User: A phenylalanine sits among leucines on the strands of this site, part of an FeS cluster biogenesis domain-containing protein from Actinomycetes. What does a nanobody need to bind there?

Target: MLAMTDAAAEAISALTSQDGQQAAGLRFAVREENESGAQLALSIAPAPEDGDQVLGTDSGARVFLEPQAATFLDDKVLDVQQDEQGQLNFAVMQQEG

Starting nanobody: QVQLVESGGGLVQAGDSLRLSCAASGLTLNDYVNGWFRQAPGREREFVASIDPGSGKTYGTDSVKGRFAISRDNAKNTMYLQMNSLKPEDTAVYYCAAGEDYEYFVLYAYWGQGTQVTVSS

Reply: Every structure and binding outcome here is a computed prediction, not a measurement. Numbering runs sequentially along each chain, without an antibody scheme.

The nanobody's CDR3 loop lies along a target strand, its Val106 and Tyr108 making backbone hydrogen bonds with target Leu88, Phe90 and Val92.

User: Is glutamine in place of Phe105, with isoleucine in place of Leu107, harmful or helpful?

Reply: Very harmful, by prediction. Both original CDR3 residues rest against target Leu42 and Phe90, and the variant cannot be placed reliably. A polar amide probably suits that greasy patch poorly, though either mutation could be responsible.

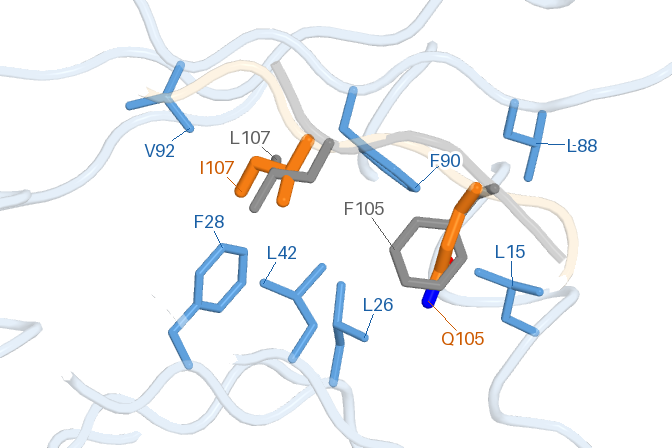
Glutamine at 105 and isoleucine at 107 near target Leu42 and Phe90, with old side chains gray, new ones orange and target residues blue. Here and below, any dashes link polar atoms that lie close in one sampled model; the text counts only contacts that most of the models share.

User: Is leucine in place of Tyr102, with glycine in place of Tyr108, likely to strengthen binding?

Reply: No, predicted binding is far weaker, with no dependable pose. Binder Tyr102 had hydrogen-bonded to target Leu42's backbone, which a leucine side chain cannot do. Glycine has nothing to lay against target Asn89 and may loosen the paired strand.

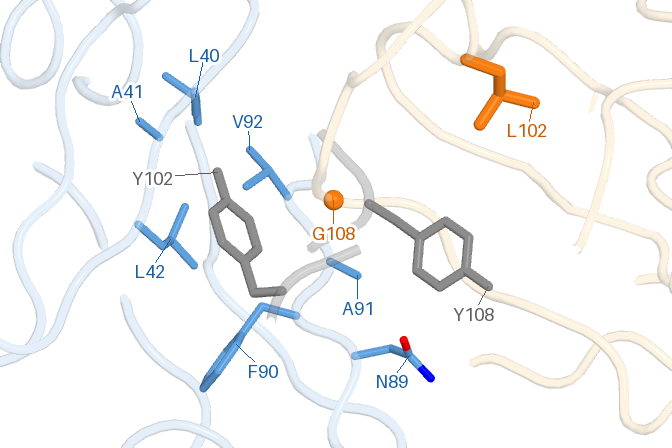
Leucine at 102 and glycine at 108, with target Leu42 and Asn89.

User: Does phenylalanine in place of Tyr102, with isoleucine in place of Tyr108, raise, lower or preserve binding?

Reply: It sharply lowers predicted binding, leaving the pose uncertain. The hydroxyl facing target Leu42 and the ring against target Asn89 disappear together, so their effects cannot be separated.

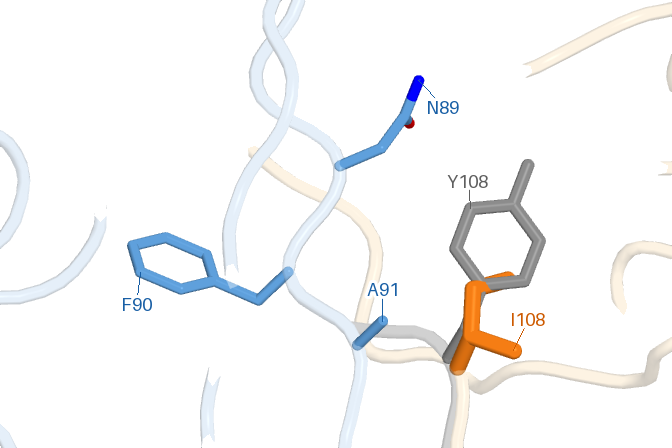
Isoleucine at 108, with target Asn89, Phe90 and Ala91.

User: Predict the consequence of phenylalanine in place of Leu107 and methionine in place of Tyr108.

Reply: Engagement is expected to stay about the same. The new ring keeps target Leu42 and Phe90 and adds Phe28, Leu40 and Val92. Methionine preserves the backbone pairing but loses target Asn89, so gain and loss may cancel.

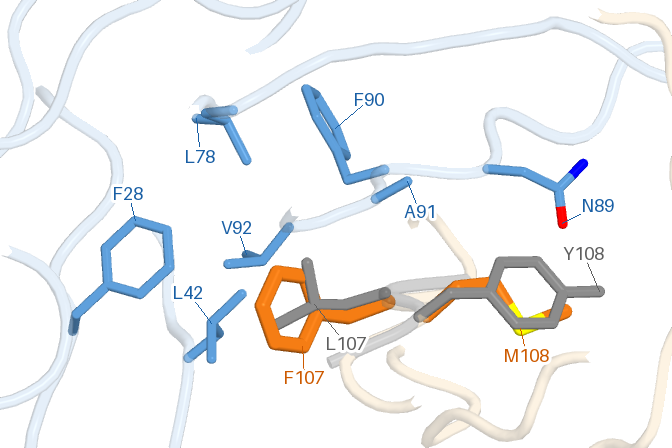
Phenylalanine at 107 and methionine at 108, with target Phe28, Asn89 and Phe90.

User: Is a variant with aspartate in place of Leu107 going to bind worse?

Reply: Yes, far worse in the prediction, which settles on no clear pose. Leucine lay against target Leu42 and Phe90, where burying a charge is probably costly.

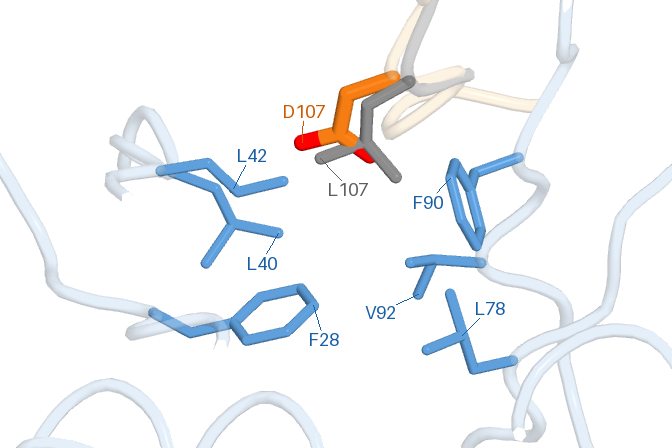
Aspartate at 107, overlaid on the earlier pose beside target Leu42 and Phe90.

User: Does isoleucine in place of Val106, with tryptophan in place of Tyr108, help or harm?

Reply: Neither; it is modelled as roughly neutral. Isoleucine touches target Gln87 as valine did. Tryptophan adds a hydrogen bond to target Asn89, but the pair brings no net gain and is not kept.

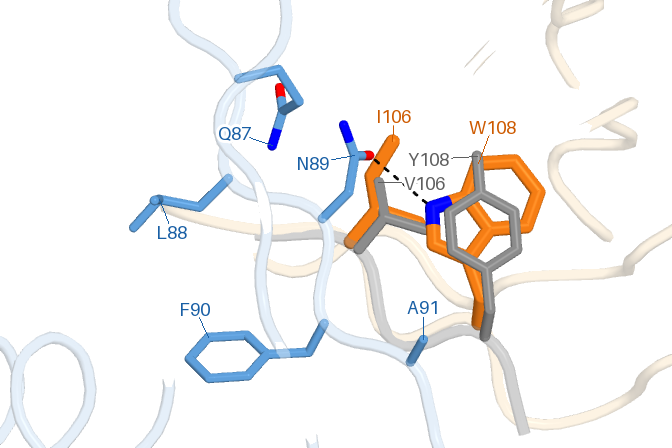
Isoleucine at 106 and tryptophan at 108, with target Gln87 and Asn89.

User: Should proline in place of Tyr104, with arginine in place of Tyr108, strengthen binding?

Reply: No, it is predicted to weaken it greatly. The tyrosines had touched target Leu15 and Asn89, and no trustworthy pose remains. Proline may distort the loop, or arginine may replace the ring poorly.

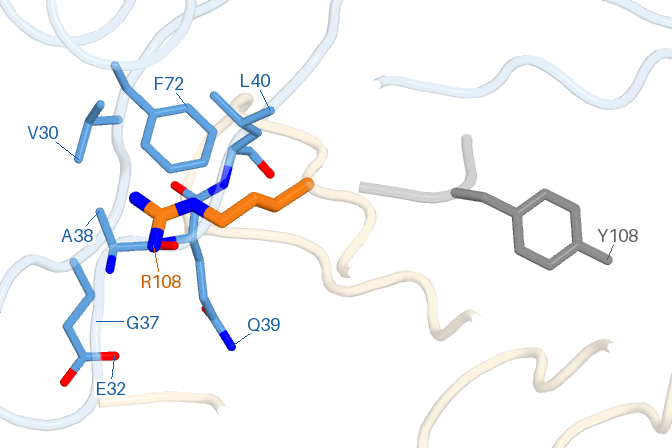
Arginine at 108, overlaid on the earlier pose with target Gln39, Leu40 and Phe72.

User: What happens to binding with leucine in place of Gly26 and tryptophan in place of Tyr32, both in CDR1?

Reply: Predicted binding is preserved. Position 26 still only grazes target Ser36, while tryptophan trades a hydrogen bond with target Gln39 for packing against it.

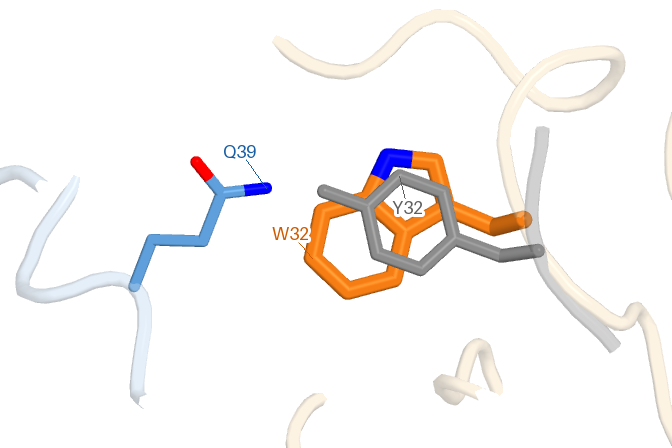
Tryptophan at 32, with target Gln39.

User: What follows from arginine in place of Glu100 and lysine in place of Ala109?

Reply: Much weaker predicted engagement, without a reliable pose. Both original CDR3 residues lightly brush target Leu40, and long, positive side chains may be unwelcome near that nonpolar surface. The starting nanobody remains the best design so far.

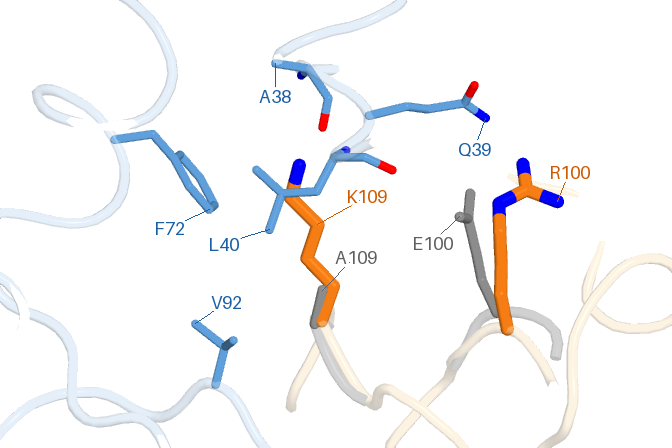
Arginine at 100 and lysine at 109, overlaid on the earlier pose near target Leu40 and Val92.

User: Will arginine in place of both Tyr59 and Tyr104 make binding worse?

Reply: No, predicted binding improves, making this the best design so far. Binder Arg104 still lies against target Leu15 and adds a hydrogen bond to Gln18, plausibly suiting a helix that offers both nonpolar and polar partners. Binder Arg59, in CDR2, only skims target Asp83, Gln85 and Gln87. Both mutations carry forward, with the credit unresolved.

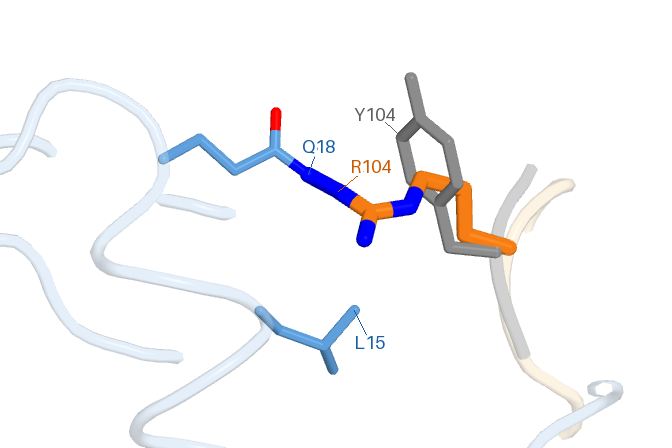
Arginine at 104, with target Leu15 and Gln18.

User: On that background, is threonine in place of Phe105 harmful or helpful?

Reply: It is predicted to be very harmful. Threonine still touches target Leu15, Leu88 and Phe90 but loses Leu26 and Leu42, suggesting it underfills the pocket. Binder Tyr102 also loses its bond to target Leu42's backbone.

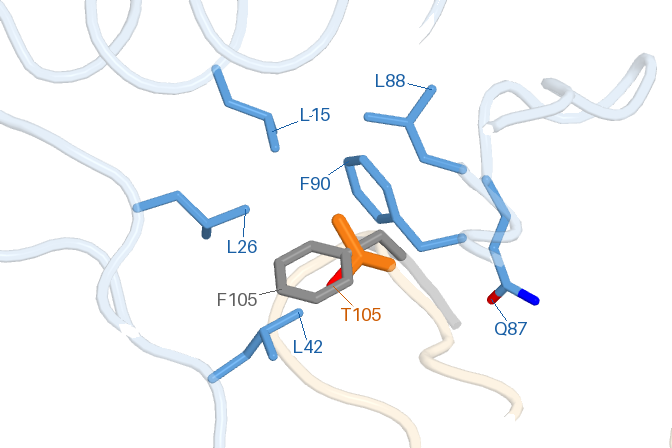
Threonine at 105, with target Leu15, Leu26, Leu42 and Phe90.

User: Is proline in place of Gly26, with leucine in place of Ala109, likely to strengthen binding?

Reply: Yes, that is the prediction, and both join the best design so far. Proline settles against target Ser36, and leucine reaches target Leu40 and Val92, where alanine made little contact. Elsewhere, binder Glu100 bonds to target Leu40's backbone and framework Arg45 forms a salt bridge with target Asp79. Fuller packing may explain the gain, though neither mutation is isolated.

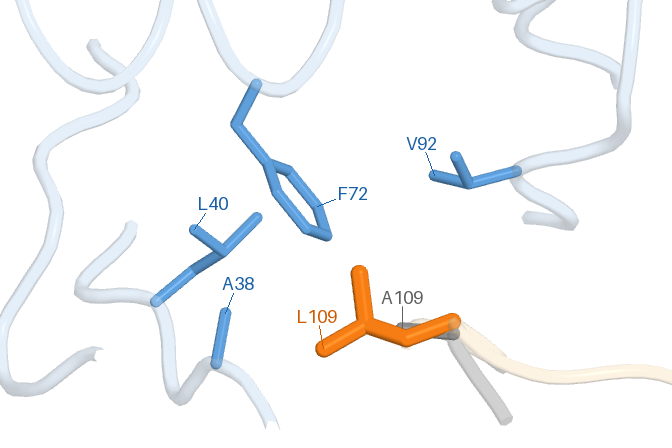
Leucine at 109, with target Leu40, Phe72 and Val92.

User: Does arginine in place of Leu27 raise, lower or preserve binding?

Reply: It lowers predicted binding. Arginine hydrogen-bonds to target Ser36, which leucine hardly reached, but framework contacts with target Asp79 and Asn89 vanish. Those losses may outweigh the gain in CDR1.

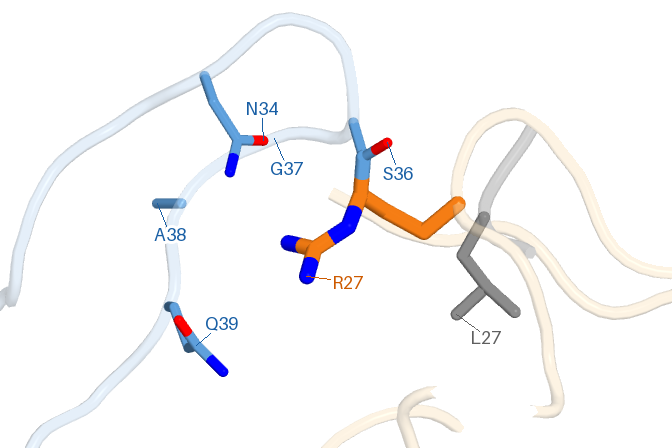
Arginine at 27, with target Asn34 and Ser36.

User: Predict the effect of phenylalanine in place of Leu109 and threonine in place of Tyr110.

Reply: Weaker engagement is expected. Neither new residue keeps a steady contact, so leucine's packing against target Leu40 and Val92 goes, along with tyrosine's bond to target Ala38's backbone.

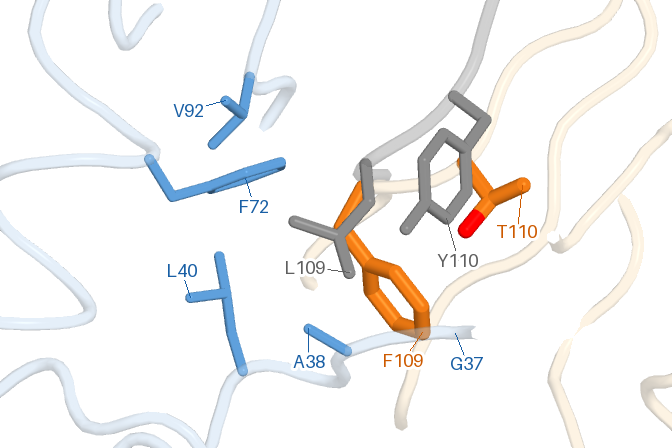
Phenylalanine at 109 and threonine at 110, with target Ala38, Leu40 and Val92.

User: Is the variant with only tryptophan in place of Tyr108 going to bind worse?

Reply: No, it is predicted to bind better and becomes the best design so far. Tryptophan keeps the backbone pairing and the packing against target Asn89, and adds a hydrogen bond to that residue. The same bond appeared in the neutral step with isoleucine at 106, so its benefit seems to depend on the surrounding sequence.

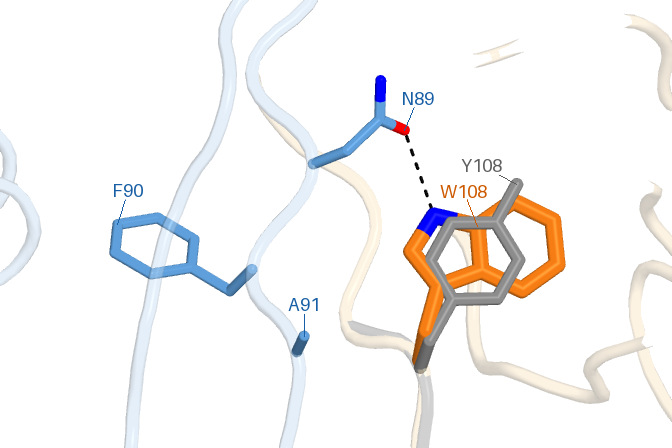
Tryptophan at 108, with target Asn89, Phe90 and Ala91.

User: Does isoleucine in place of Tyr110 help or harm the complex?

Reply: It harms the modelled complex greatly. Isoleucine cannot replace tyrosine's hydrogen bond to target Ala38's backbone and makes no lasting contact. Binder Tyr32 loses its own bond there, suggesting that the tyrosine at 110 steadies this corner.

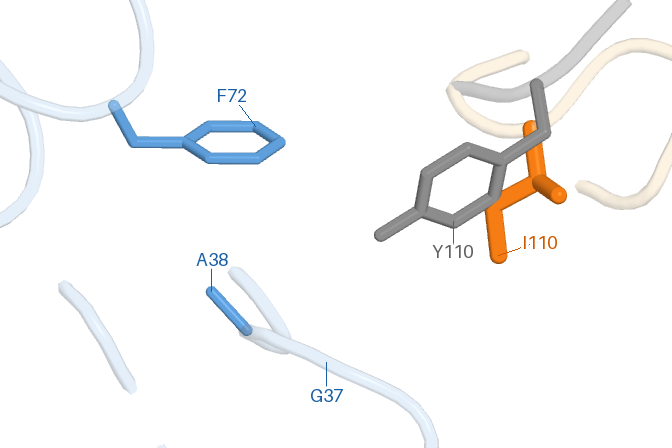
Isoleucine at 110, with target Gly37, Ala38 and Phe72.

User: Is arginine in place of Tyr102 likely to strengthen binding?

Reply: No, predicted binding falls steeply. By now the tyrosine bonds to the backbone of target Leu40 and Leu42 and leans on Leu42. Arginine keeps only the bond to target Leu42, so a flexible donor seems a poor substitute.

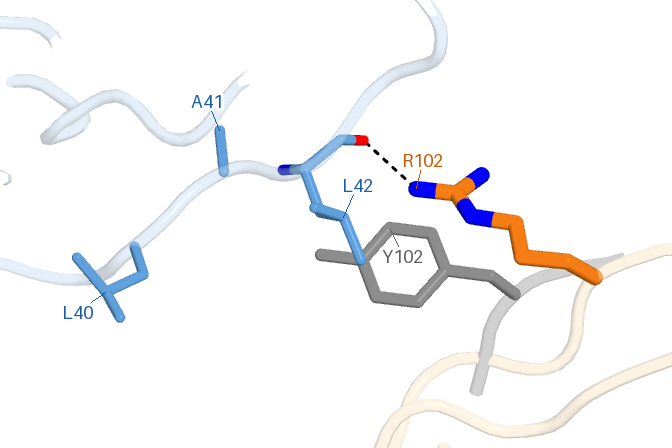
Arginine at 102, with target Leu40, Ala41 and Leu42.

User: Does binding rise, fall or hold with phenylalanine in place of Pro26 and lysine in place of Tyr32?

Reply: Computed binding falls a long way. Phenylalanine loses proline's close fit against target Ser36, while lysine gives up the bond to target Ala38 and scarcely meets Gln39. Binder Glu100 also lets go of target Gln39 and Leu40. Either mutation could be the cause.

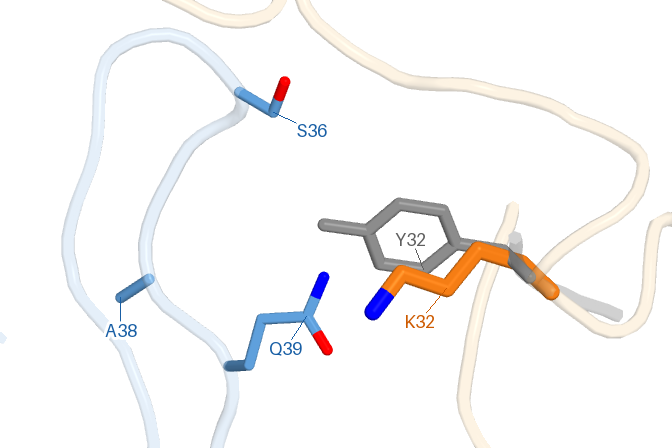
Lysine at 32, with target Ser36, Ala38 and Gln39.

User: How does engagement respond to phenylalanine in place of Tyr102 and valine in place of Leu109?

Reply: It is predicted to be much weaker. Phenylalanine still touches target Leu42 but, lacking a hydroxyl, loses the bonds to the backbone. Valine meets target Phe72 instead of Leu40 and Val92. Both losses may contribute.

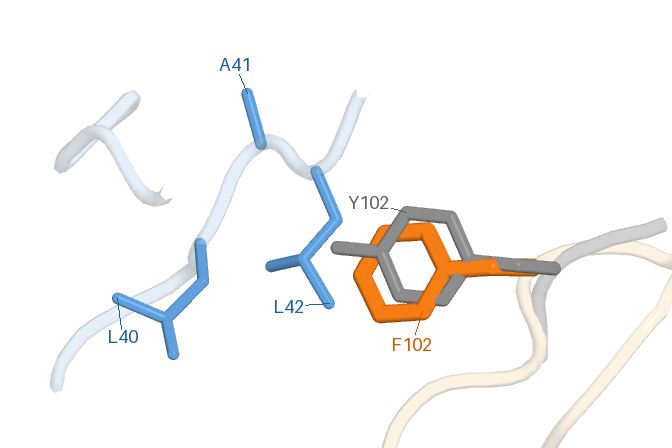
Phenylalanine at 102, with target Leu40, Ala41 and Leu42.

User: Which design comes out best?

Reply: The one carrying Pro26, Arg59, Arg104, Trp108 and Leu109. Its predicted binding is far better than the start's, with a confidently modelled interface in which its Arg59 now forms a salt bridge with target Asp83.

Final nanobody: QVQLVESGGGLVQAGDSLRLSCAASPLTLNDYVNGWFRQAPGREREFVASIDPGSGKTRGTDSVKGRFAISRDNAKNTMYLQMNSLKPEDTAVYYCAAGEDYERFVLWLYWGQGTQVTVSS

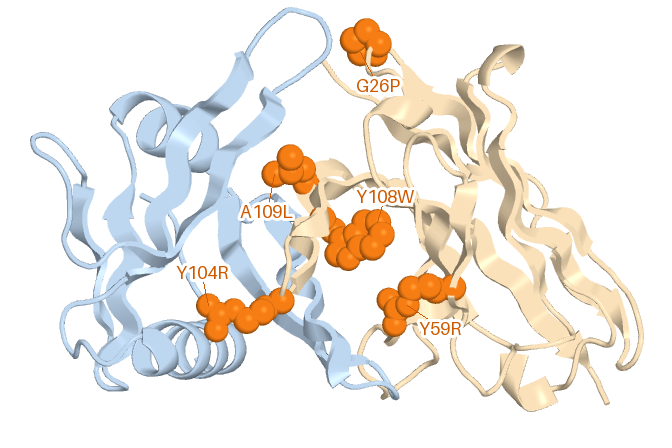
The whole final complex, target pale blue and nanobody pale orange, with side chains that differ from the start as orange spheres.

User: So what does this target want from a binder?

Reply: The predictions favor a CDR3 that pairs its backbone, at 106 and 108, with the strand around target Phe90 and fills the neighboring hydrophobic surface. That means phenylalanine at 105, a sizeable nonpolar residue at 107 and leucine at 109, with tryptophan at 108 against target Asn89 in this background.

Around that core, they favor binder tyrosines at 32, 102 and 110 bonding to the target's backbone. Arginines at 59 and 104 and proline at 26 fit the rim, though each arrives in a paired step.

They disfavor charge in the hydrophobic core, a small residue at 105, replacing those tyrosines, and peripheral bonds gained at the expense of contacts elsewhere.